The target was a bacterial serine acetyltransferase.

Target sequence: MGENFFIDHGTGVVIGETCVIGSRVKIYQGVTLGAKSFELDEKGNPVKGIKRHPNIEDDVIIYSGATILGGDTTIGHHSVIGGNVWLTASVEPYSTVYNAQPSPIIKK

Starting minibinder sequence: SLSQYEQALIKAEQILTPKERRRFEKVMEPRMDKLDEEDLVDLALSFMNKAIEKRRAAEAAAAAAAQQ

Folding the sequences together gives this model.
């Protein structure tokens, strides 16, 4: 982890062991930095020793409940990931990612 | 405090439909005694990601059909 890593309200945070996290990153509660896929070898055992969790560059803020998956997924520096975002692709530095806010669907 | 696997299970409960949860349980149950916690978390998230991708694809197809 880089310098000045900060977890605010750190309850419910999942950080995969192959994550690379830069300096001055803020991660709020319920954030998950995890694997996008799960691979088995020919014997049915997990493939070990591979990069499978995201890379978070410097000065990124990840708001509550966001999920970022994949070892090749990089969140470019100074980006903001909004709450409850589900993200499996890289974003360029200085990006803001947030969910569209659809109206609720009410079934009978 | 909750383990990382328990955190993943909470997210699965929030995200998966009842049908998807039954399939999730069938995938996870036989592996509980065979995988370490990090692998269980990774497997759980992989399942959830596949479910989300299927929903997004279905939503995109429905939106495209509605425009025709």
């Amino acid at each position: 982890m880089g310098e000045n890593f900060f977890i605010d309200h750190g309850t419910g945070v999942v950080i995969g062991e192959t994550c690379v996290i830069g300096s001055r990153v803020k991660i709020y509660q319920g954030v998950t930095l995890g694997a996008k896929s799960f691979e088995l070898d020919e014997k049915g055992n997990p493939v070990k020793g591979i990069k499978r969790h995201p890379n978070i560059e410097d000065d990124v803020i990840i708001y509550s409940g966001a999920t970022i998956l994949g070892g090749d997924t990089t969140i470019g520096h100074h980006s903001v990931i909004g709450g409850n975002v589900w993200l499996t692709a890289s974003v360029e530095p200085y990006s803001t990612v947030y969910n569209a806010q659809p109206s609720p669907i009410i079934k009978k | 405090s909750l383990s990382q696997y328990e955190q993943a299970l909470i997210k699965a409960e929030q995200i998966l439909t009842p049908k998807e949860r039954r399939r999730f349980e069938k995938v996870m149950e036989p592996r509980m005694d065979k995988l370490d916690e990090e692998d269980l978390v990774d497997l759980a998230l992989s399942f959830m990601n596949k479910a989300i991708e299927k929903r997004r694809a279905a939503e995109a197809a429905a939106a495209a059909a509605a425009q025709q």

All structures and binding effects described here are computed predictions; none was measured.

## Asp42Tyr and Leu43Tyr

Asp42Tyr and Leu43Tyr, neighbouring changes in the binder's third helix, sharply reduced predicted binding relative to the starting design, which remained the baseline. Asp42 had formed a salt bridge with target Arg52 and a hydrogen bond with target His53. Tyrosine lost both, although it still lay against target Ala35 and Phe38, and Tyr43 kept the leucine's contact with Phe38. Removing a carboxylate from this basic patch was a plausible cause, but the added bulk at 43 could also have contributed.

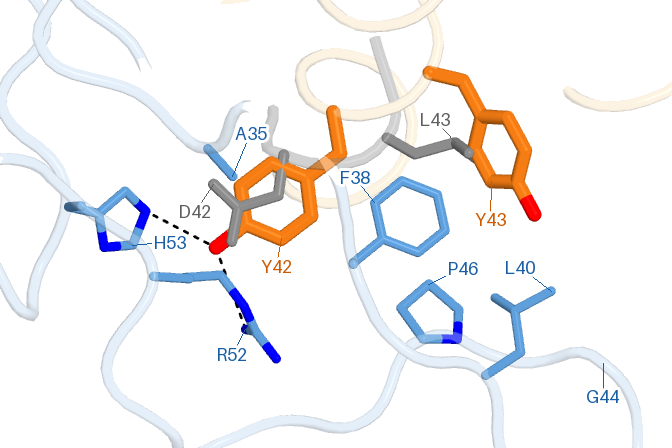
Asp42Tyr and Leu43Tyr near target Phe38, Arg52 and His53, with old side chains in gray, new ones in orange and target residues in blue. The close-ups each come from a single predicted structure, whose polar contacts are dashed; some don't hold up in repeat predictions, and the text doesn't count them.

## Gln4Asn and Ile15Glu

With Gln4Asn and Ile15Glu in the first helix, predicted binding was essentially unchanged, and the baseline stood. The shorter amide at 4 still reached target Val14, and Glu15 rested against target Trp86 as isoleucine had. Binder Asn49 and Arg56 lost their hydrogen bonds to Trp86, while binder Lys11 gained one to the backbone of target Gly30, with no evident net cost.

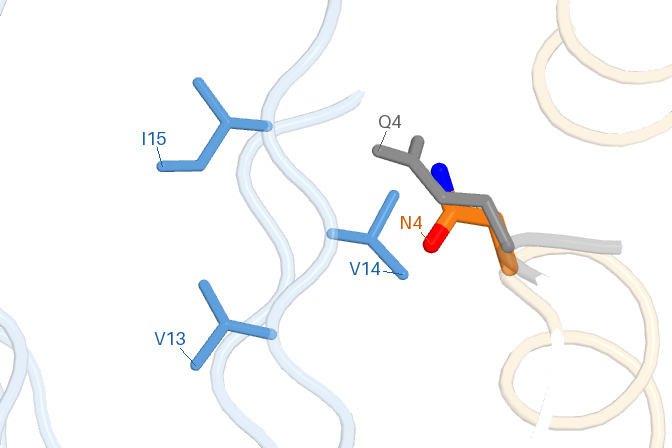
Gln4Asn beside target Val13, Val14 and Ile15.

## Gln4Asn and Ser46Pro

Pairing Gln4Asn with Ser46Pro reduced predicted binding, so the pair was dropped. Asn4 again met target Val14. In the third helix, Ser46 had touched target Ser37 and Phe38 and hydrogen-bonded to the Phe38 backbone; proline lost that bond while contacting the whole stretch from Ala35 to Phe38. Since Asn4 had just been tolerated, proline was the likelier cause, perhaps because it lacks a backbone NH and strains the middle of a helix.

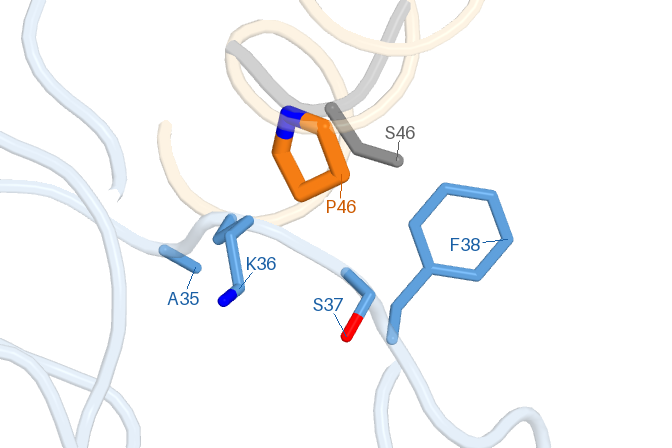
Ser46Pro against target Ala35, Lys36, Ser37 and Phe38.

## Gln4Asn and Pro18Lys

The combination of Gln4Asn and Pro18Lys left predicted binding about the same and was not adopted. Asn4 preserved the contact with target Val14, and binder position 18, in the second helix, had no lasting contact with the target as either proline or lysine.

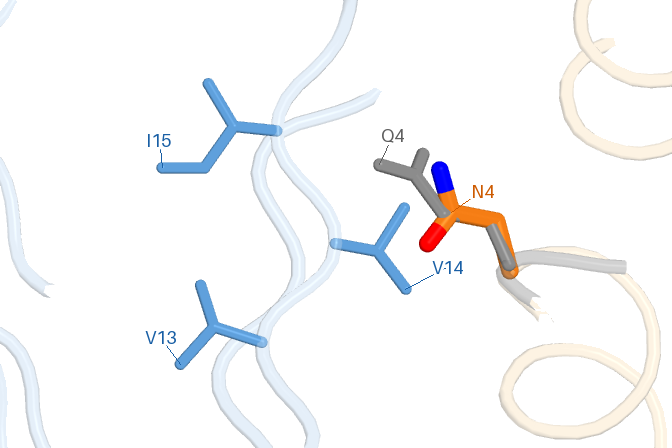
Gln4Asn with target residues Val13 to Ile15.

## Leu45Gln and Asn49Tyr

Leu45Gln and Asn49Tyr, a turn apart in the third helix, together reduced predicted binding and were discarded. Leu45 had covered target Thr32, Gly34 and Leu69; glutamine lost Gly34 and placed a polar amide against the other two. Asn49 had hydrogen-bonded to target Trp86 and the backbone of target Lys36. Tyrosine made neither bond, instead leaning on target Lys36, Leu69 and Thr88. Either the loss of nonpolar character at 45 or the loss of those bonds could have been responsible.

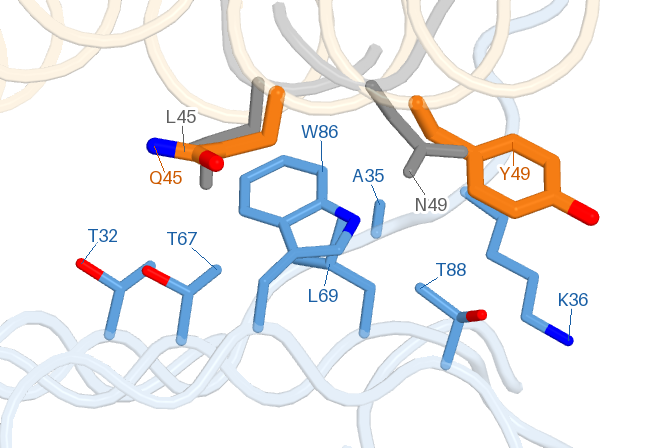
Leu45Gln and Asn49Tyr among target Thr32, Lys36, Leu69, Trp86 and Thr88.

## Glu37Asp and Ala61Ser

Predicted binding hardly moved with Glu37Asp and Ala61Ser, and the baseline was kept. Both were conservative changes at third-helix positions that did not steadily engage the target before or after, so there was little direct interaction to gain or lose.

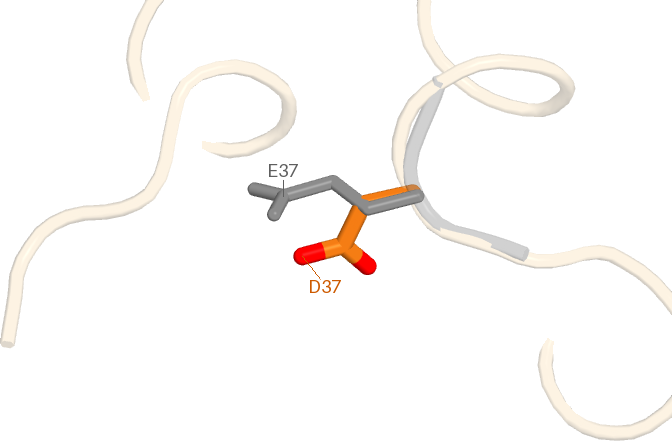
Glu37Asp, with no target residue near enough to draw.

## Lys11Leu and Asn49Asp

A variant carrying Lys11Leu and Asn49Asp showed greatly reduced predicted binding and went no further. From the first helix, Lys11 had hydrogen-bonded to target Thr67 and the backbone of target Gly65. Leucine, with no side-chain donor, only grazed target Thr32, Thr67 and Trp86. Asp49 kept the bond to Trp86 and the contact with target Leu69 but lost the bond to the target Lys36 backbone, as would be expected if that required the amide NH₂. Both changes removed donors, and their costs could not be separated.

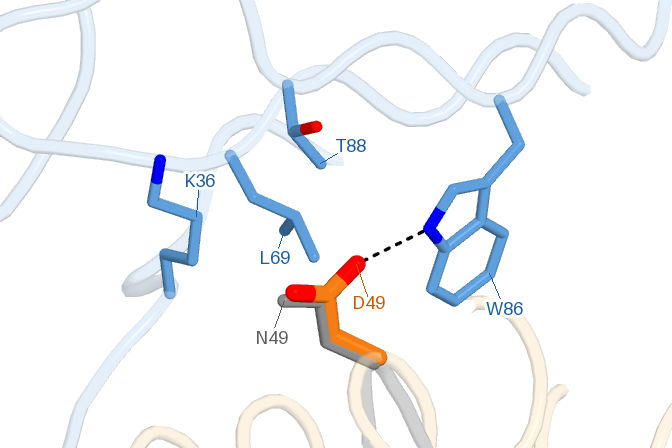
Asn49Asp near target Lys36, Leu69, Trp86 and Thr88.

## Leu43Ala and Ile52Thr

Leu43Ala and Ile52Thr reduced predicted binding, leaving the baseline in place. Ala43 still touched target Phe38 but offered much less surface than leucine. Further along the third helix, Ile52 had rested against target Trp86, which threonine only brushed, and binder Asn49 also lost its bond to that tryptophan. The likely cost was poorer nonpolar coverage of one or both aromatic rings.

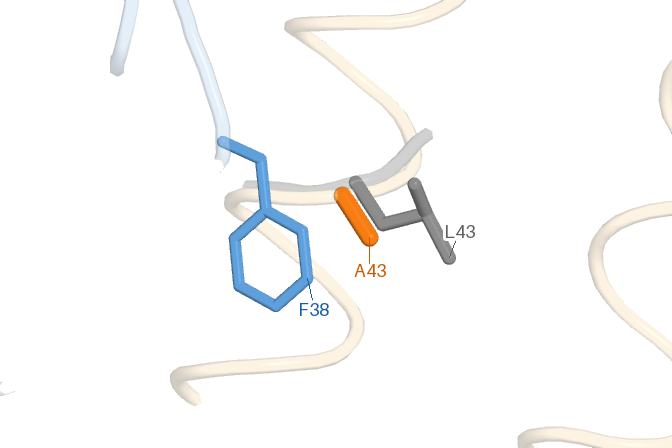
Leu43Ala beside target Phe38.

## Asp39Glu and Leu43Glu

Predicted binding was reduced by Asp39Glu and Leu43Glu, and neither was retained. Asp39, early in the third helix, had formed salt bridges with target Lys48 and Arg52. Glutamate stayed against target Phe38 and Pro46 but made neither bridge, and the bridges from binder Asp36 and Asp42 disappeared too. This suggested that the cluster depended on geometry as well as charge. Glu43 meanwhile put a carboxylate beside the Phe38 ring, another possible penalty.

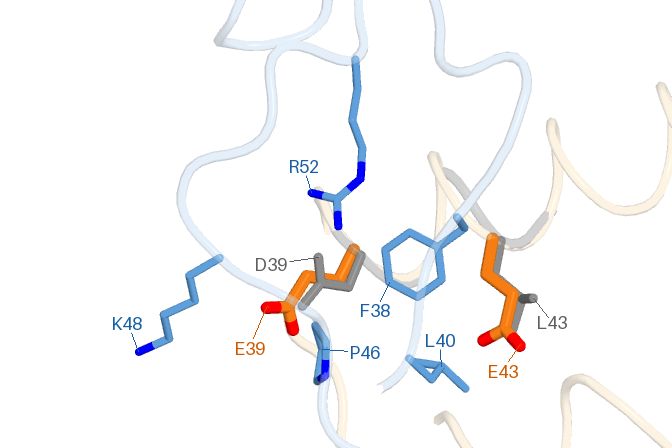
Asp39Glu and Leu43Glu with target Phe38, Pro46, Lys48 and Arg52.

## Gln7Leu and Gln67His

Gln7Leu with Gln67His improved predicted binding, and this variant became the baseline. In the first helix, Leu7 contacted target Gly12 and Val14 just as glutamine had, but with a wholly nonpolar side chain that probably suited the valine better. Position 67, near the binder's C-terminus, made no persistent target contact in either form. Leucine was therefore the more plausible source of the gain, although it was not tested alone.

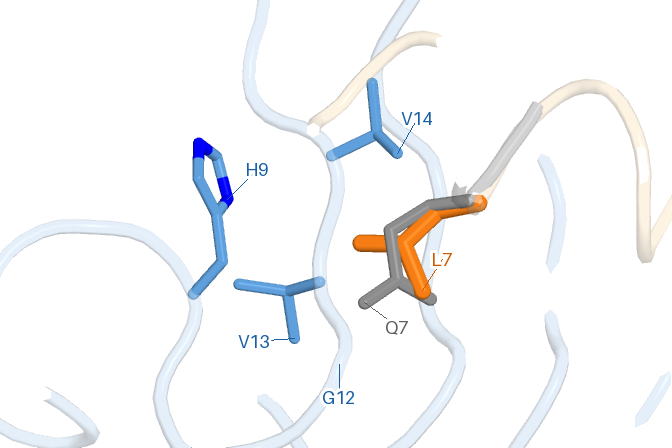
Gln7Leu near target Gly12, Val13 and Val14.

## Ser46Ala and Glu53Gln

Adding Ser46Ala and Glu53Gln improved predicted binding, and both were carried into the new baseline. Ala46 stayed against target Ser37 and Phe38 without the serine's hydrogen bond to the Phe38 backbone, so that bond appeared dispensable. Gln53 lightly touched target Trp86 and Thr88, where glutamate had made no steady contact. These small differences did not clearly explain the gain; alanine's preference for helices or the removal of a charge near Trp86 may have helped.

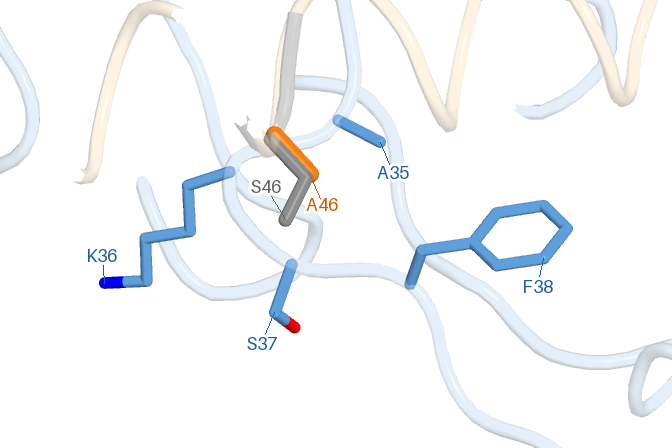
Ser46Ala alongside target residues Ala35 to Phe38.

## Gln14Arg and Ala63Gly

Gln14Arg and Ala63Gly made no appreciable difference to predicted binding and were left out. Neither position, one in the first helix and the other late in the third, held a contact with the target, and the longer arginine found no partner there.

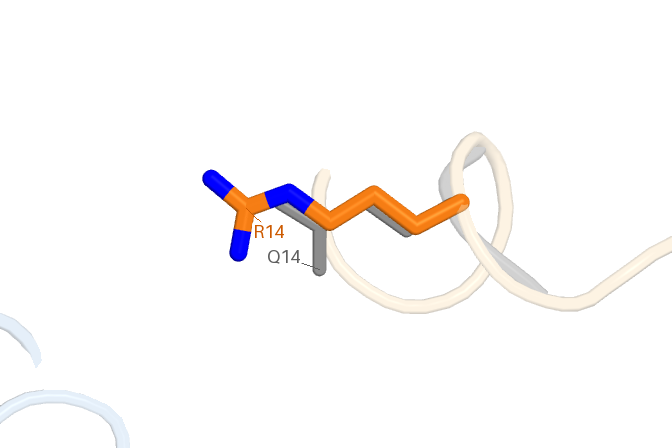
Gln14Arg, with no target residue within drawing range.

## Asp39Trp and Asn49Ile

With Asp39Trp and Asn49Ile, predicted binding was severely reduced, and the baseline held. The variant could not be placed reliably on the target, so its new contacts were uncertain. Chemically, tryptophan could not replace the salt bridges from Asp39 to target Lys48 and Arg52, nor could isoleucine supply the hydrogen bonds from Asn49 to target Lys36 and Trp86. Losing two separate polar anchors may have left the helix poorly positioned.

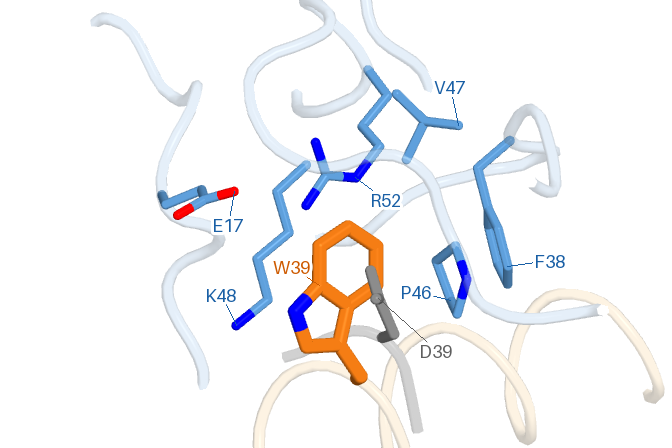
Asp39Trp in an uncertain placement near target Phe38, Pro46, Lys48 and Arg52.

## Met48Asn and Arg56Ala

Met48Asn and Arg56Ala produced a large reduction in predicted binding and were rejected. Both third-helix positions had faced target Trp86. Asn48 still touched it, but a short amide was probably a poor substitute for methionine's flexible nonpolar chain. Arg56 had lain against Trp86 and hydrogen-bonded to its backbone, whereas alanine had no stable contact. Binder Asn49 lost its bond to Trp86 as well, so the grip on this residue loosened from several sides.

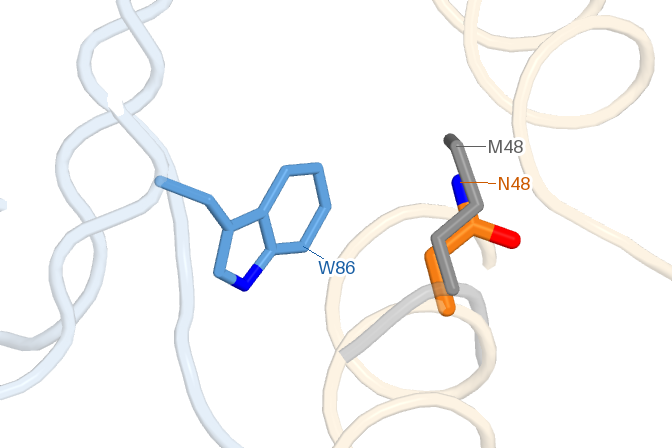
Met48Asn beside target Trp86.

## Met32Glu and Ala63Gly

Predicted binding stayed roughly level after Met32Glu and Ala63Gly, so the baseline was retained. Position 32, in the binder's second helix, made no sustained target contact before or after, and neither did 63. Binder Lys11 lost its bond to the target Gly65 backbone without an apparent penalty.

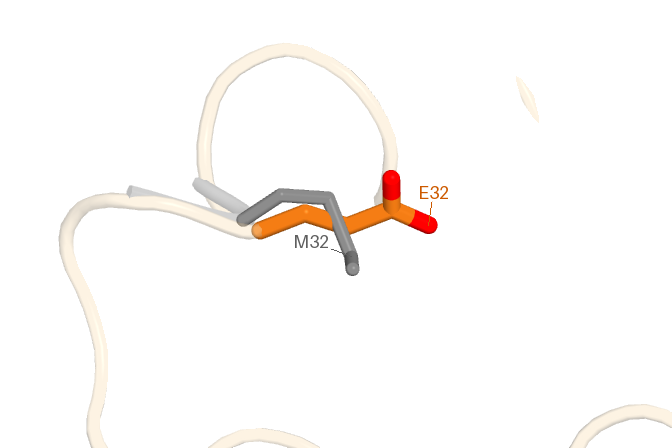
Met32Glu, with no target residue close enough to show.

## Glu38Asp and Ala46Glu

Glu38Asp combined with Ala46Glu left predicted binding effectively unchanged and was not kept. Binder Asp38 no longer lay against target Glu17, but the two like charges remained close. Glu46 kept the contacts with target Ser37 and Phe38 and restored a hydrogen bond to the Phe38 backbone. Elsewhere, binder Asp42 and Asn49 lost their bonds to target His53 and Lys36, respectively, so gains and losses may have cancelled. Position 46 evidently had room for a longer side chain.

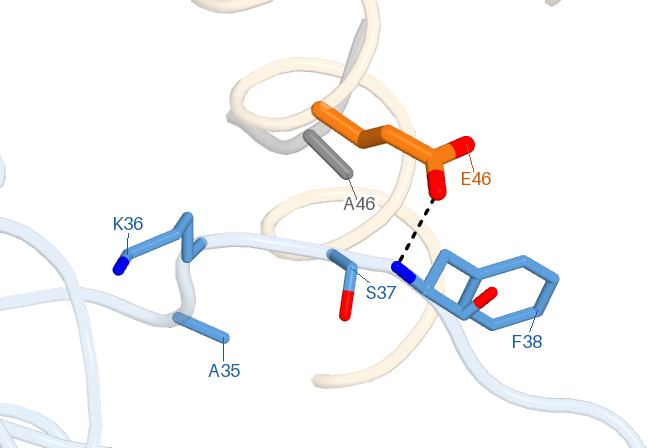
Ala46Glu next to target Lys36, Ser37 and Phe38.

## Leu45Ile and Met48Asn

Leu45Ile and Met48Asn strongly reduced predicted binding, and both were set aside. Ile45 kept the leucine's contacts with target Thr32 and Leu69 and added Gly34, Asn48 still met target Trp86, and binder Lys11 lost its bond to target Thr67. The contacts alone hardly accounted for so large a drop. A second large loss involving Asn48 pointed to methionine's nonpolar surface as important, though the β-branched isoleucine might also have suited the helix poorly.

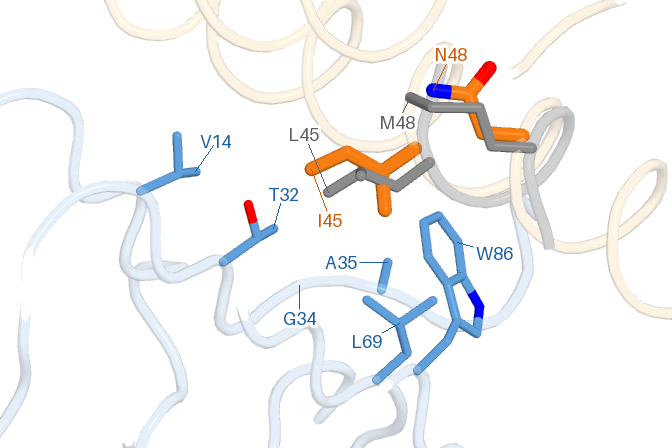
Leu45Ile and Met48Asn with target Thr32, Gly34, Leu69 and Trp86.

## Asp39Trp and Asp42Met

The Asp39Trp and Asp42Met variant had much reduced predicted binding and did not replace the baseline. Trp39 lay against target Pro46 and Lys48, and Met42 against target Ala35, Phe38 and Arg52. However, the aspartates' salt bridges to Lys48 and Arg52 were gone, along with the hydrogen bond to target His53. Nonpolar contact apparently could not make up for charge pairing at this patch.

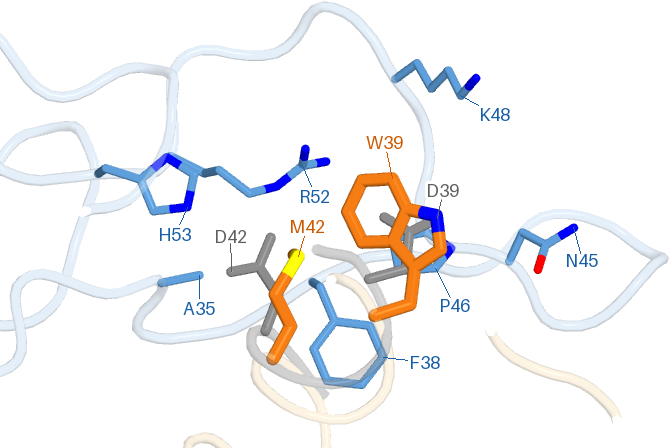
Asp39Trp and Asp42Met among target Phe38, Pro46, Lys48, Arg52 and His53.

## Leu7Met and Leu43Glu

Leu7Met together with Leu43Glu reduced predicted binding, so both leucines stayed. Met7 touched target Gly12 but lost Val14, while Glu43 again set a charge against target Phe38. Each change plausibly weakened a hydrophobic contact, and either could have caused the decline.

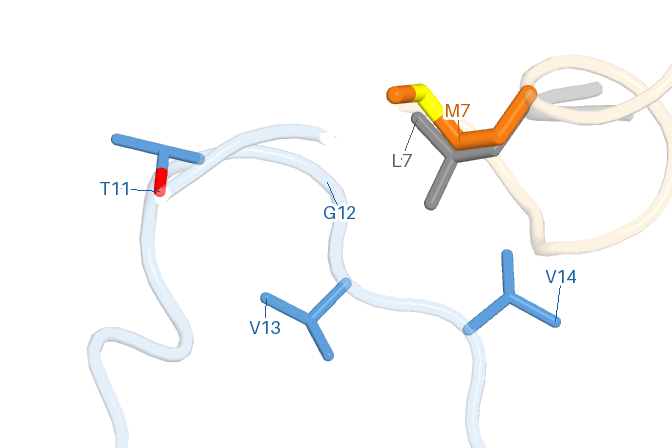
Leu7Met near target Gly12, Val13 and Val14.

## The resulting design

The best design combined Gln7Leu, Ser46Ala, Glu53Gln and Gln67His. It had improved predicted binding over the start and a confidently modelled interface.

Final sequence: SLSQYELALIKAEQILTPKERRRFEKVMEPRMDKLDEEDLVDLALAFMNKAIQKRRAAEAAAAAAAHQ

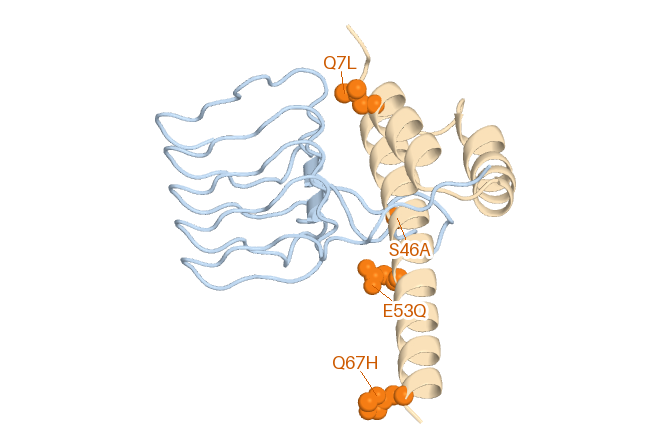
The whole final complex, with the target in pale blue, the binder in pale orange and side chains that differ from the start as orange spheres.

## What this target wants

Because changes came in pairs, preferences at single positions remain inferences. The predictions favored an interface carried mainly by the binder's third helix, with aspartates at 39 and 42 facing target Lys48, Arg52 and His53. Variants with bulky neutral residues there, or even glutamate at 39, had reduced predicted binding. Binder Asn49 and Lys11 supplied the other main polar anchors, Asn49 to target Lys36 and Trp86 and Lys11 to target Gly65 and Thr67, and both positions appeared to need a hydrogen-bond donor that fitted the site.

Around these anchors, the predictions favored nonpolar cover: binder Leu7 on target Val14, Leu43 on target Phe38, Leu45 on target Thr32 and Leu69, and Met48 and Ile52 on target Trp86, with binder Arg56 bonding to that tryptophan's backbone. They argued against making these hydrophobic residues smaller or polar, and against proline at 46, where alanine, serine and glutamate were all accommodated. Binder positions 4 and 15, and most of those tested away from the target, tolerated change with little predicted effect.